# Editing a minibinder against a DUF1492 domain-containing protein

We began with an 80-residue minibinder, modelled with three helices resting against a DUF1492 domain-containing protein from Eubacteriales. All the structures and binding effects here were predicted by computation, and none was measured.

The target sequence: MTYEEKVCWLRRYRQALRAEDRLRDQIRAVRARMESTSQALRPVVGGGSGDGNAIERGVELLDRYQQTLRDQVEESERTRRDIEAAITELPDSLQQEVLQARYIDGLPVWKTANRLYISESWVKEIQRKAIENLKIVSASVPLDEVK

The starting binder: GPPPLTPEQRRQTEEHLRHVQASLRDLLEGAAVSQRGEPPPDWAGPDSYFYKAYHLTPAQVRALARRIRRKIRALERRLA

This is the structural model for those sequences.
Amino acid sequence: MTYEEKVCWLRRYRQALRAEDRLRDQIRAVRARMESTSQALRPVVGGGSGDGNAIERGVELLDRYQQTLRDQVEESERTRRDIEAAITELPDSLQQEVLQARYIDGLPVWKTANRLYISESWVKEIQRKAIENLKIVSASVPLDEVK
Amino acid sequence: GPPPLTPEQRRQTEEHLRHVQASLRDLLEGAAVSQRGEPPPDWAGPDSYFYKAYHLTPAQVRALARRIRRKIRALERRLA
Repeated sequence: MTYEEKVCWLRRYRQALRAEDRLRDQIRAVRARMESTSQALRPVVGGGSGDGNAIERGVELLDRYQQTLRDQVEESERTRRDIEAAITELPDSLQQEVLQARYIDGLPVWKTANRLYISESWVKEIQRKAIENLKIVSASVPLDEVK
Repeated sequence: GPPPLTPEQRRQTEEHLRHVQASLRDLLEGAAVSQRGEPPPDWAGPDSYFYKAYHLTPAQVRALARRIRRKIRALERRLA
């Protein structure tokens, strides 16, 4: 894998966590709309049982988001484990600590430097070396490599 | 106990130690200059330990220095 491909691969965990947060915001918004719907300002003149249809649609939407969130949490956990496994194979404990801080804990370079008691420029250099040394075993190996 | 360091692990640990020692030196020097009331010099970048001292109280500088010295001793023990 190229250096840039490794960086993209390392970013998957924090990206998955952001996807979880977006889903949590959506669930919060749906619940807020359902609560607002119970107020006297619900002028629903829907077909048949307007109240039943609107409530049922709200419950169904919430259930879909909640299931999607559960799936996303499982993906986040798989991604974290894959990345941590690759980090554990690095030969240098400082390289491991930098990648853990940057891509698992999501710390900016300055907080990583503070944690490790080294300069930000040295953190960047260690990060570069760690990514160069990273060996990624992908379960999604392209089928043409099997040939 | 733990296995001895390989030559490469030793070199990496020595390099790490030098960087942590530089951080301590820069912190203490920045604190001394700051306590004299001098402005930070232009060469002290905002991400340096020298500049960090300008944003810390003397008590915070001492606490940070203690943590850095503890890290230095841990690295020295690995090299012993």

Along binder helix 1, Q12 lay against target D92, H16 against target L94, and E15 and H19 against target W122, while S23 hydrogen-bonded to the backbone of target Y117. Binder D47, in a loop, sat near the similarly charged target E120. From helix 2, Y49 covered the target loop residues Y117 and I118, and K52 hydrogen-bonded to target N114. Helix 3 gathered L64, R67, I68 and K71 around target Y117.

Each step edited the best design so far, the parent, and was compared with it.

1. H16->W, in helix 1, was predicted to be neutral, and the starting design remained the parent. The histidine had rested on target L94. The larger indole kept that contact and also reached target W122, but the extra reach brought no clear gain.

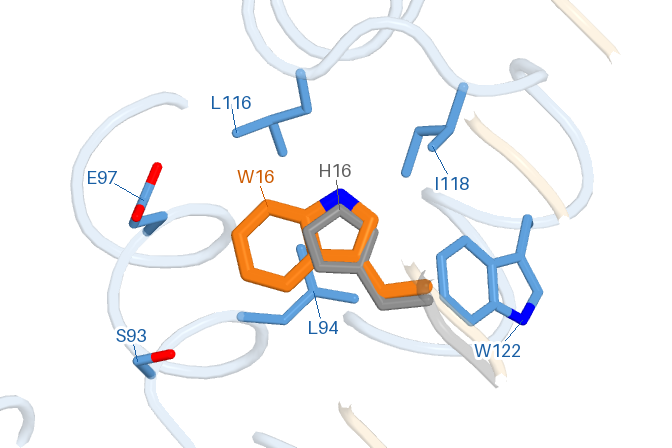
H16->W near target L94 and W122, with the old side chain gray, the new one orange and target residues blue. Throughout, dashed lines are the polar contacts of just the one model drawn; the text counts only contacts that most of the models share.

2. With Q12->N, a turn earlier in the same helix, computed binding held level, and the edit was not kept. Both amides lay against target D92, so the contact apparently did not depend on glutamine's extra carbon.

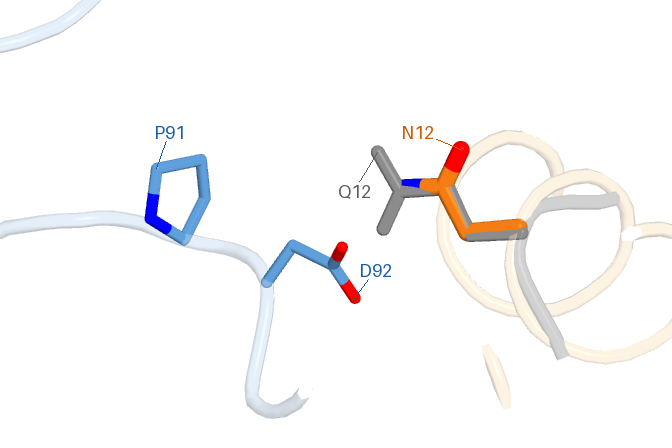
Q12->N beside target P91 and D92.

3. H16->I/V20->M/Y49->T/I68->M was predicted to be severely damaging and was dropped. In the parent, H16 met target L94, Y49 and I68 met target Y117, and V20 only grazed that loop. The variant could not be placed reliably. Losing the ring at 49 may have mattered, but the four edits could not be separated.

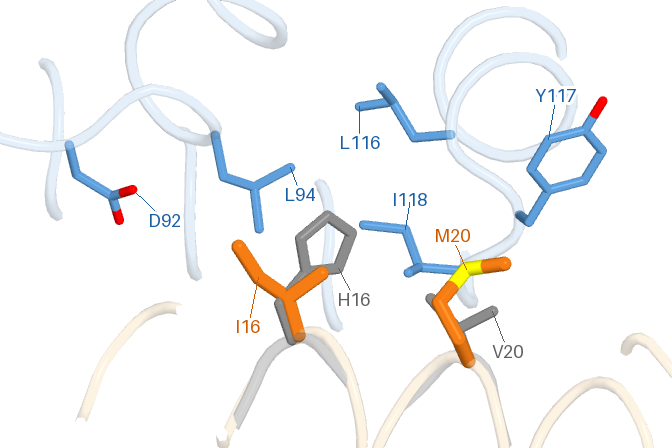
H16->I/V20->M laid onto the parent's pose, near target L94, L116, Y117 and I118.

4. Q12->G sent computed binding up and gave us a new parent. Glycine gave up most of the contact with target D92, while binder E8 settled against target P91. Removing the side chain may have let this end of helix 1 sit differently against the target loop.

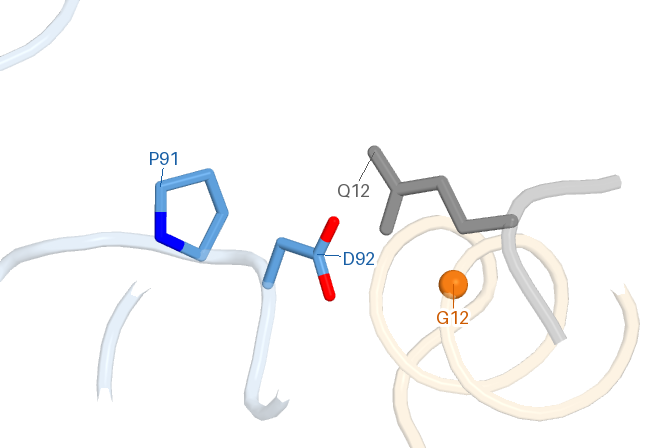
Q12->G next to target P91 and D92.

5. H16->R was predicted to be strongly deleterious, so the parent stood. In this parent, the histidine touched target L94 and L116 and hydrogen-bonded to the L116 backbone. With arginine, no dependable arrangement emerged. Perhaps the longer side chain could not replace that close fit.

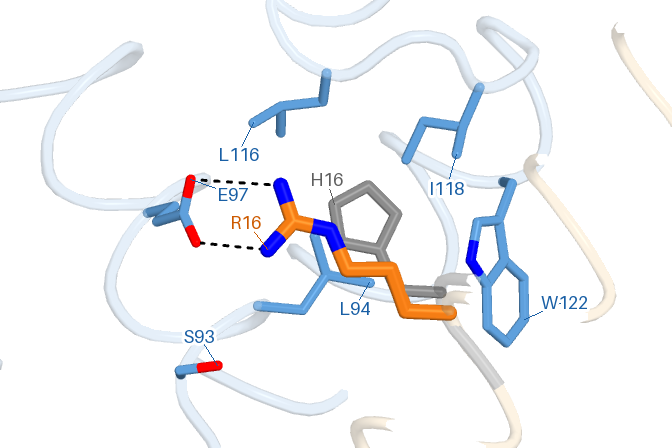
H16->R among target L94, E97, L116 and W122.

6. Y49->W, in helix 2, was predicted to be advantageous and was carried forward. Tryptophan kept the tyrosine's contacts with target Y117 and I118, extended to target N114, and hydrogen-bonded to the I118 backbone. A broader ring bearing an NH donor plausibly suited a loop that offered both nonpolar surface and exposed backbone.

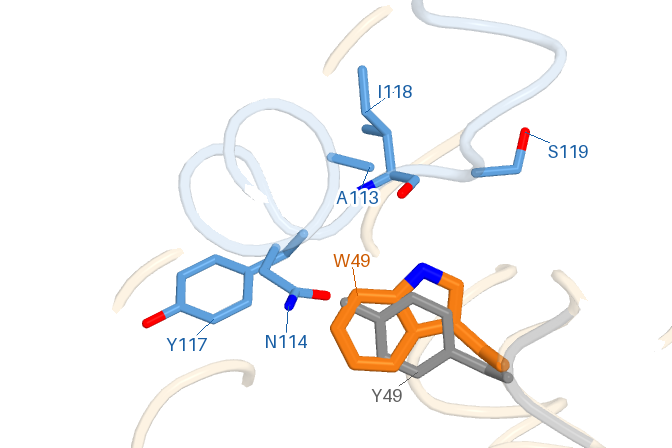
Y49->W with target N114, Y117 and I118.

7. H16->R came up again, now alongside W49, and computed binding went up, making this the parent. Here the histidine touched only target L94. Arginine kept that contact and added a salt bridge to target E97, although binder E8 and V20 eased away from target P91 and Y117, respectively. Why the contrast with step 5? One possibility was that histidine no longer had a bond to the target L116 backbone to lose. The value of the edit depended on the rest of the binder.

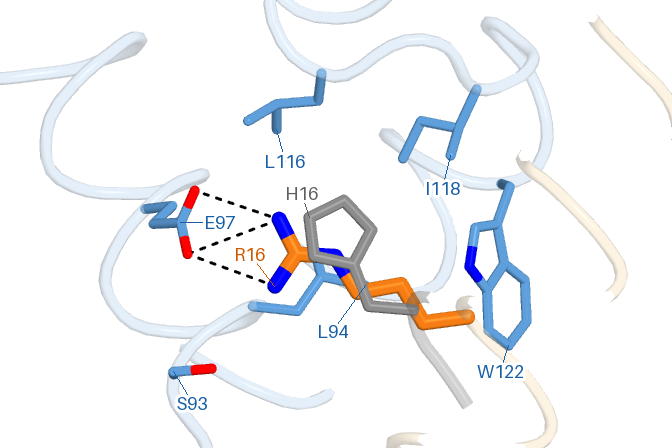
H16->R in the W49 background, with target L94, E97 and L116.

8. Computed binding went down sharply with Q9->E/V20->T/R67->K/I68->V, and the set was discarded. Position 9 still only brushed target P91, and position 20 target Y117 and I118. K67 leaned on Y117 more than the arginine had, and V68 stayed against it. These modest shifts did not explain so large a loss.

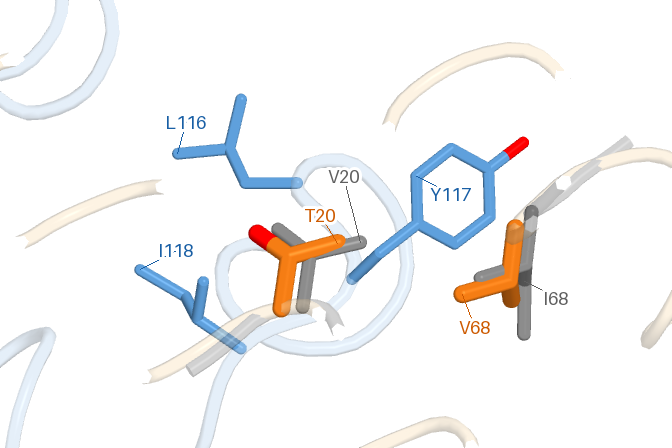
V20->T/I68->V near target L116, Y117 and I118.

9. R16->L was predicted to be deleterious, and arginine stayed. Leucine still met target L94, and binder V20 gained contact with target Y117, but the salt bridge to target E97 disappeared. This suggested that nonpolar contact was only part of what arginine supplied.

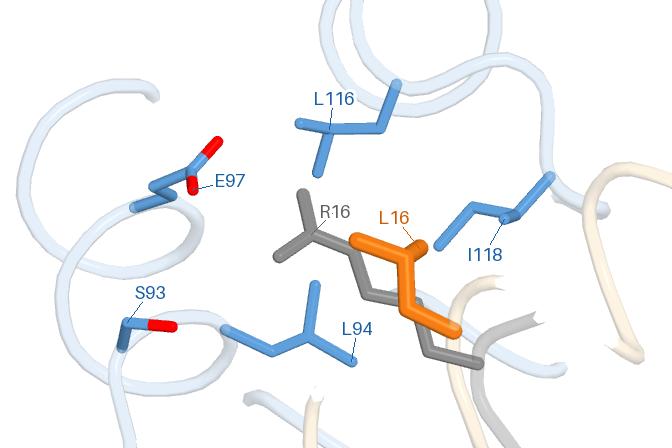
R16->L beside target L94 and E97.

10. R67->Q, in helix 3, was predicted to be tolerated, leaving the parent unchanged. Arginine only skimmed target Y117 by this stage, and glutamine did the same. The positive charge seemed to matter little at this edge of the interface.

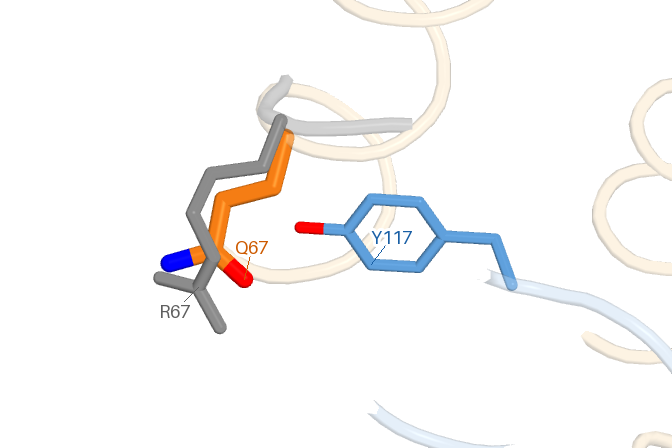
R67->Q next to target Y117.

11. S23->W, in helix 1, drove computed binding far down and was not kept. The serine had hydrogen-bonded to the backbone of target Y117, whereas the variant had no trustworthy placement. A site so near the target's main chain probably had room for a small hydroxyl but not for an indole.

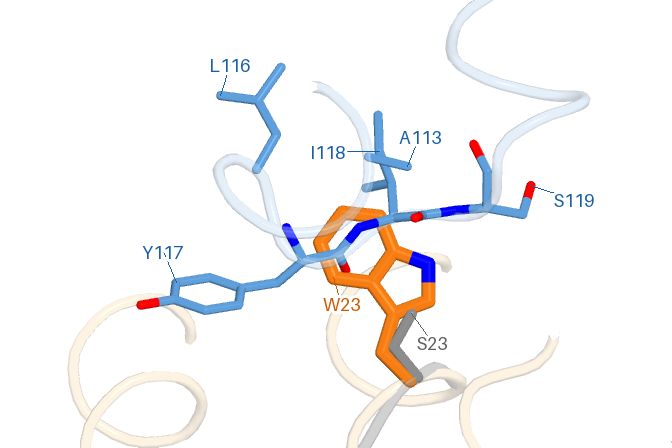
S23->W laid onto the parent's pose, near target L116, Y117 and I118.

12. H19->Y was predicted to be highly damaging, so histidine remained. It had lain against target W122, and with tyrosine the binder's position became uncertain. The longer phenol ring may not have fitted the same space, though there were no reliable new contacts to confirm that.

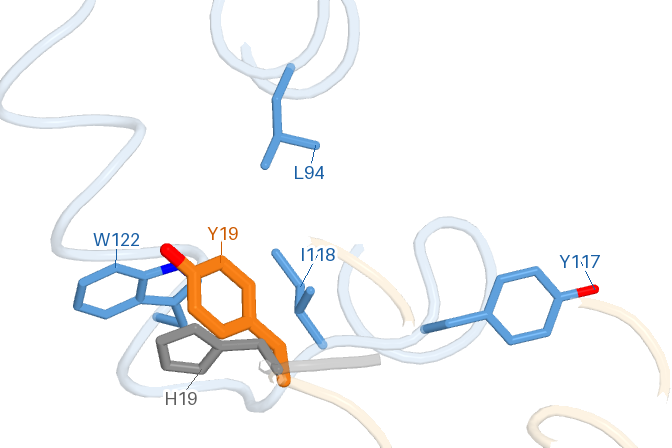
H19->Y with target L94, I118 and W122.

13. G12->Y/P46->R/S48->M/K71->A was predicted to be beneficial, and all four edits entered the parent. Neither G12 nor S48 had held a steady contact. Now Y12 lay on target P91 and D92, and M48, in helix 2, reached target A113, N114 and E120. R46, in the loop, had no lasting partner, just like the proline, and A71 still touched target Y117. Binder D47 also lost its contact with target E120. Added packing and relief of that charge repulsion were both plausible contributors, but no single edit could take the credit.

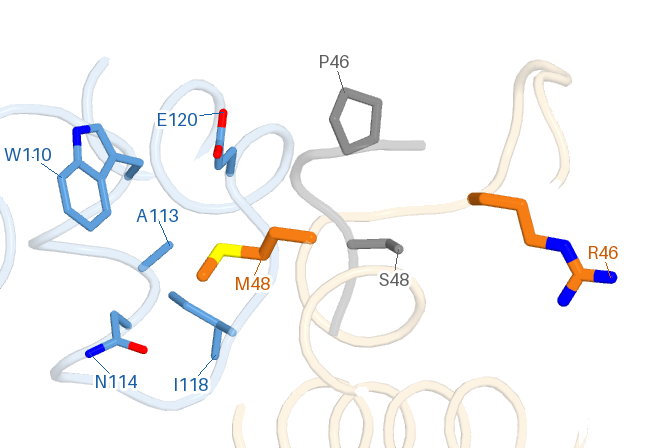
S48->M/P46->R with target W110, A113, N114 and E120.

14. For V20->T/S23->F/W49->F/I68->V, computed binding went down steeply, and the parent was retained. F23 lay on target Y117 and I118 without serine's bond to the Y117 backbone, which T20 now made instead. V68 stayed on Y117. F49 lost tryptophan's packing and its bond to target I118. Nearby, binder K52 lost its bond to target N114, and M48 traded packing on target N114 and E120 for a backbone hydrogen bond with E120. The new contacts, including binder L64 on Y117, apparently could not make up for a loosened helix 2.

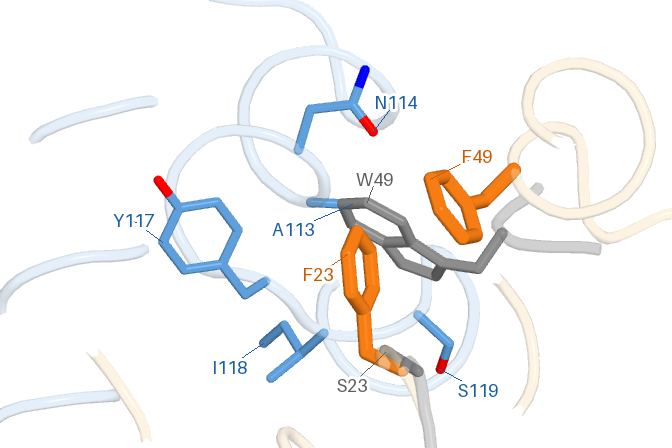
W49->F/S23->F among target N114, Y117 and I118.

15. Y12->F/R16->I/S23->T/L64->I was predicted to be very deleterious and was set aside. No convincing complex emerged. In the parent, Y12 covered target P91 and D92, S23 bonded to the target Y117 backbone, and L64 was marginal. Isoleucine at 16 could not have kept the salt bridge to target E97, but its share of the loss was unresolved.

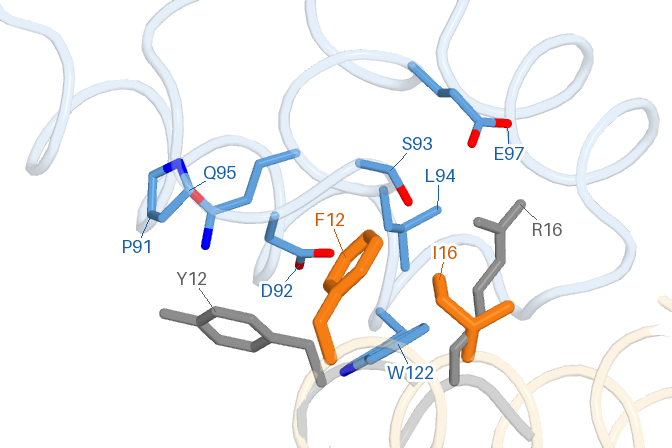
Y12->F/R16->I laid onto the parent's pose, near target P91, D92, L94 and E97.

16. R16->K took computed binding a long way down, and arginine was kept. Lysine preserved the salt bridge to target E97 but lost the contact with target L94. Binder Y12 also came off target P91, while V20 gained contact with target Y117. Taken with the leucine result, this suggested that arginine did two jobs, packing and pairing charges, and that each substitute managed only one.

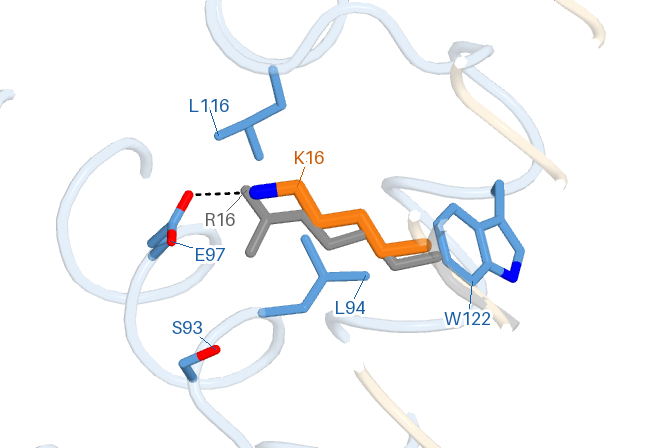
R16->K beside target L94 and E97.

17. E8->L, early in helix 1, left computed binding about where it was and was not adopted. Glutamate and leucine each made only glancing contact with target P91, so a nonpolar side chain probably had little surface to bury there.

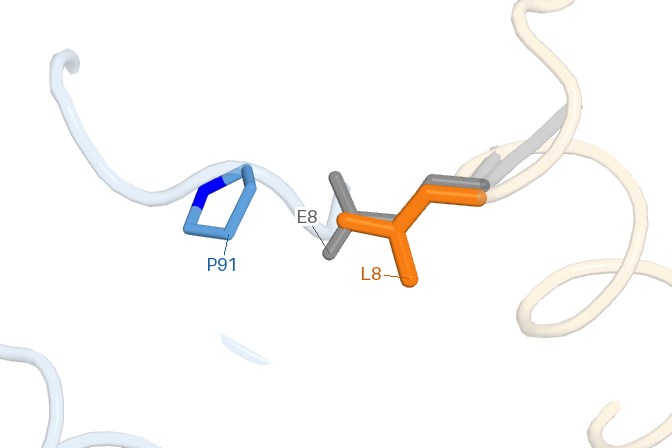
E8->L near target P91.

18. E8->R/Y12->L/R16->W/S23->T was predicted to be heavily damaging, and the parent stood. E8 had been peripheral, but Y12 had packed against target P91 and D92, R16 had engaged target L94 and E97, and S23 had bonded to target Y117. The variant found no reliable position. Disturbing so much of helix 1 at once may have unseated it, though no one edit could be blamed.

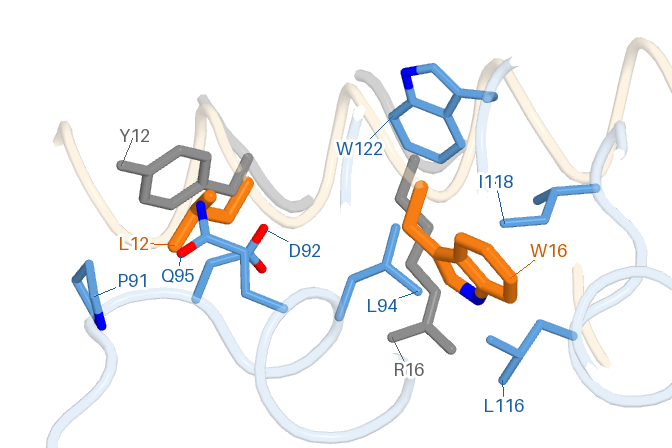
R16->W/Y12->L laid onto the parent's pose, near target P91, D92, L94 and W122.

The best design overall was the one from step 13. Relative to the start it carried Q12->Y/H16->R/P46->R/S48->M/Y49->W/K71->A. Its computed binding was far better, and its interface was predicted with confidence.

The final binder: GPPPLTPEQRRYTEERLRHVQASLRDLLEGAAVSQRGEPPPDWAGRDMWFYKAYHLTPAQVRALARRIRRAIRALERRLA

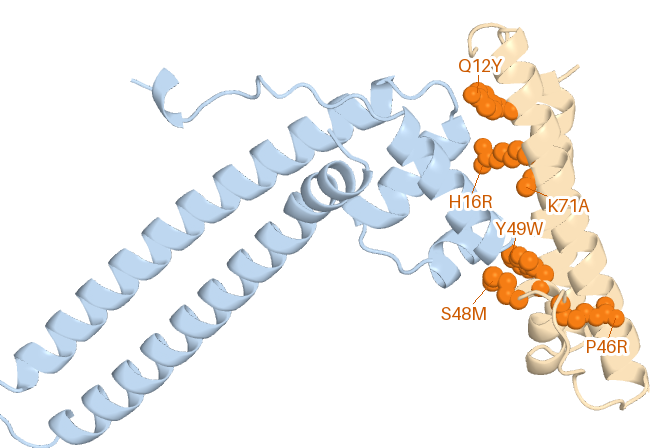
The whole final complex, with the target pale blue, the binder pale orange and side chains that differ from the start as orange spheres.

So what did this target want from a binder? Around its Y117 and I118 loop, the predictions favored tryptophan at binder position 49, for broad packing and a backbone hydrogen bond, and a small serine at 23. Binder I68 and A71 also lay against target Y117, and K52 bonded to target N114. Once W49 was present, they favored arginine at 16, which engaged both target L94 and E97, while binder E15 and H19 rested on target W122. Tyrosine at 12 and methionine at 48 widened the contact surface, though they were favored only as part of a group.

Binder positions 8 and 67 tolerated the single edits tried. The predictions argued against tryptophan at 23, tyrosine at 19, and a side chain at 16 offering only charge or only packing in place of arginine. Sets of edits that shrank the ring at 49 also fared badly, so the modelled preference was to keep a large aromatic there, a small polar side chain at 23, and arginine at 16.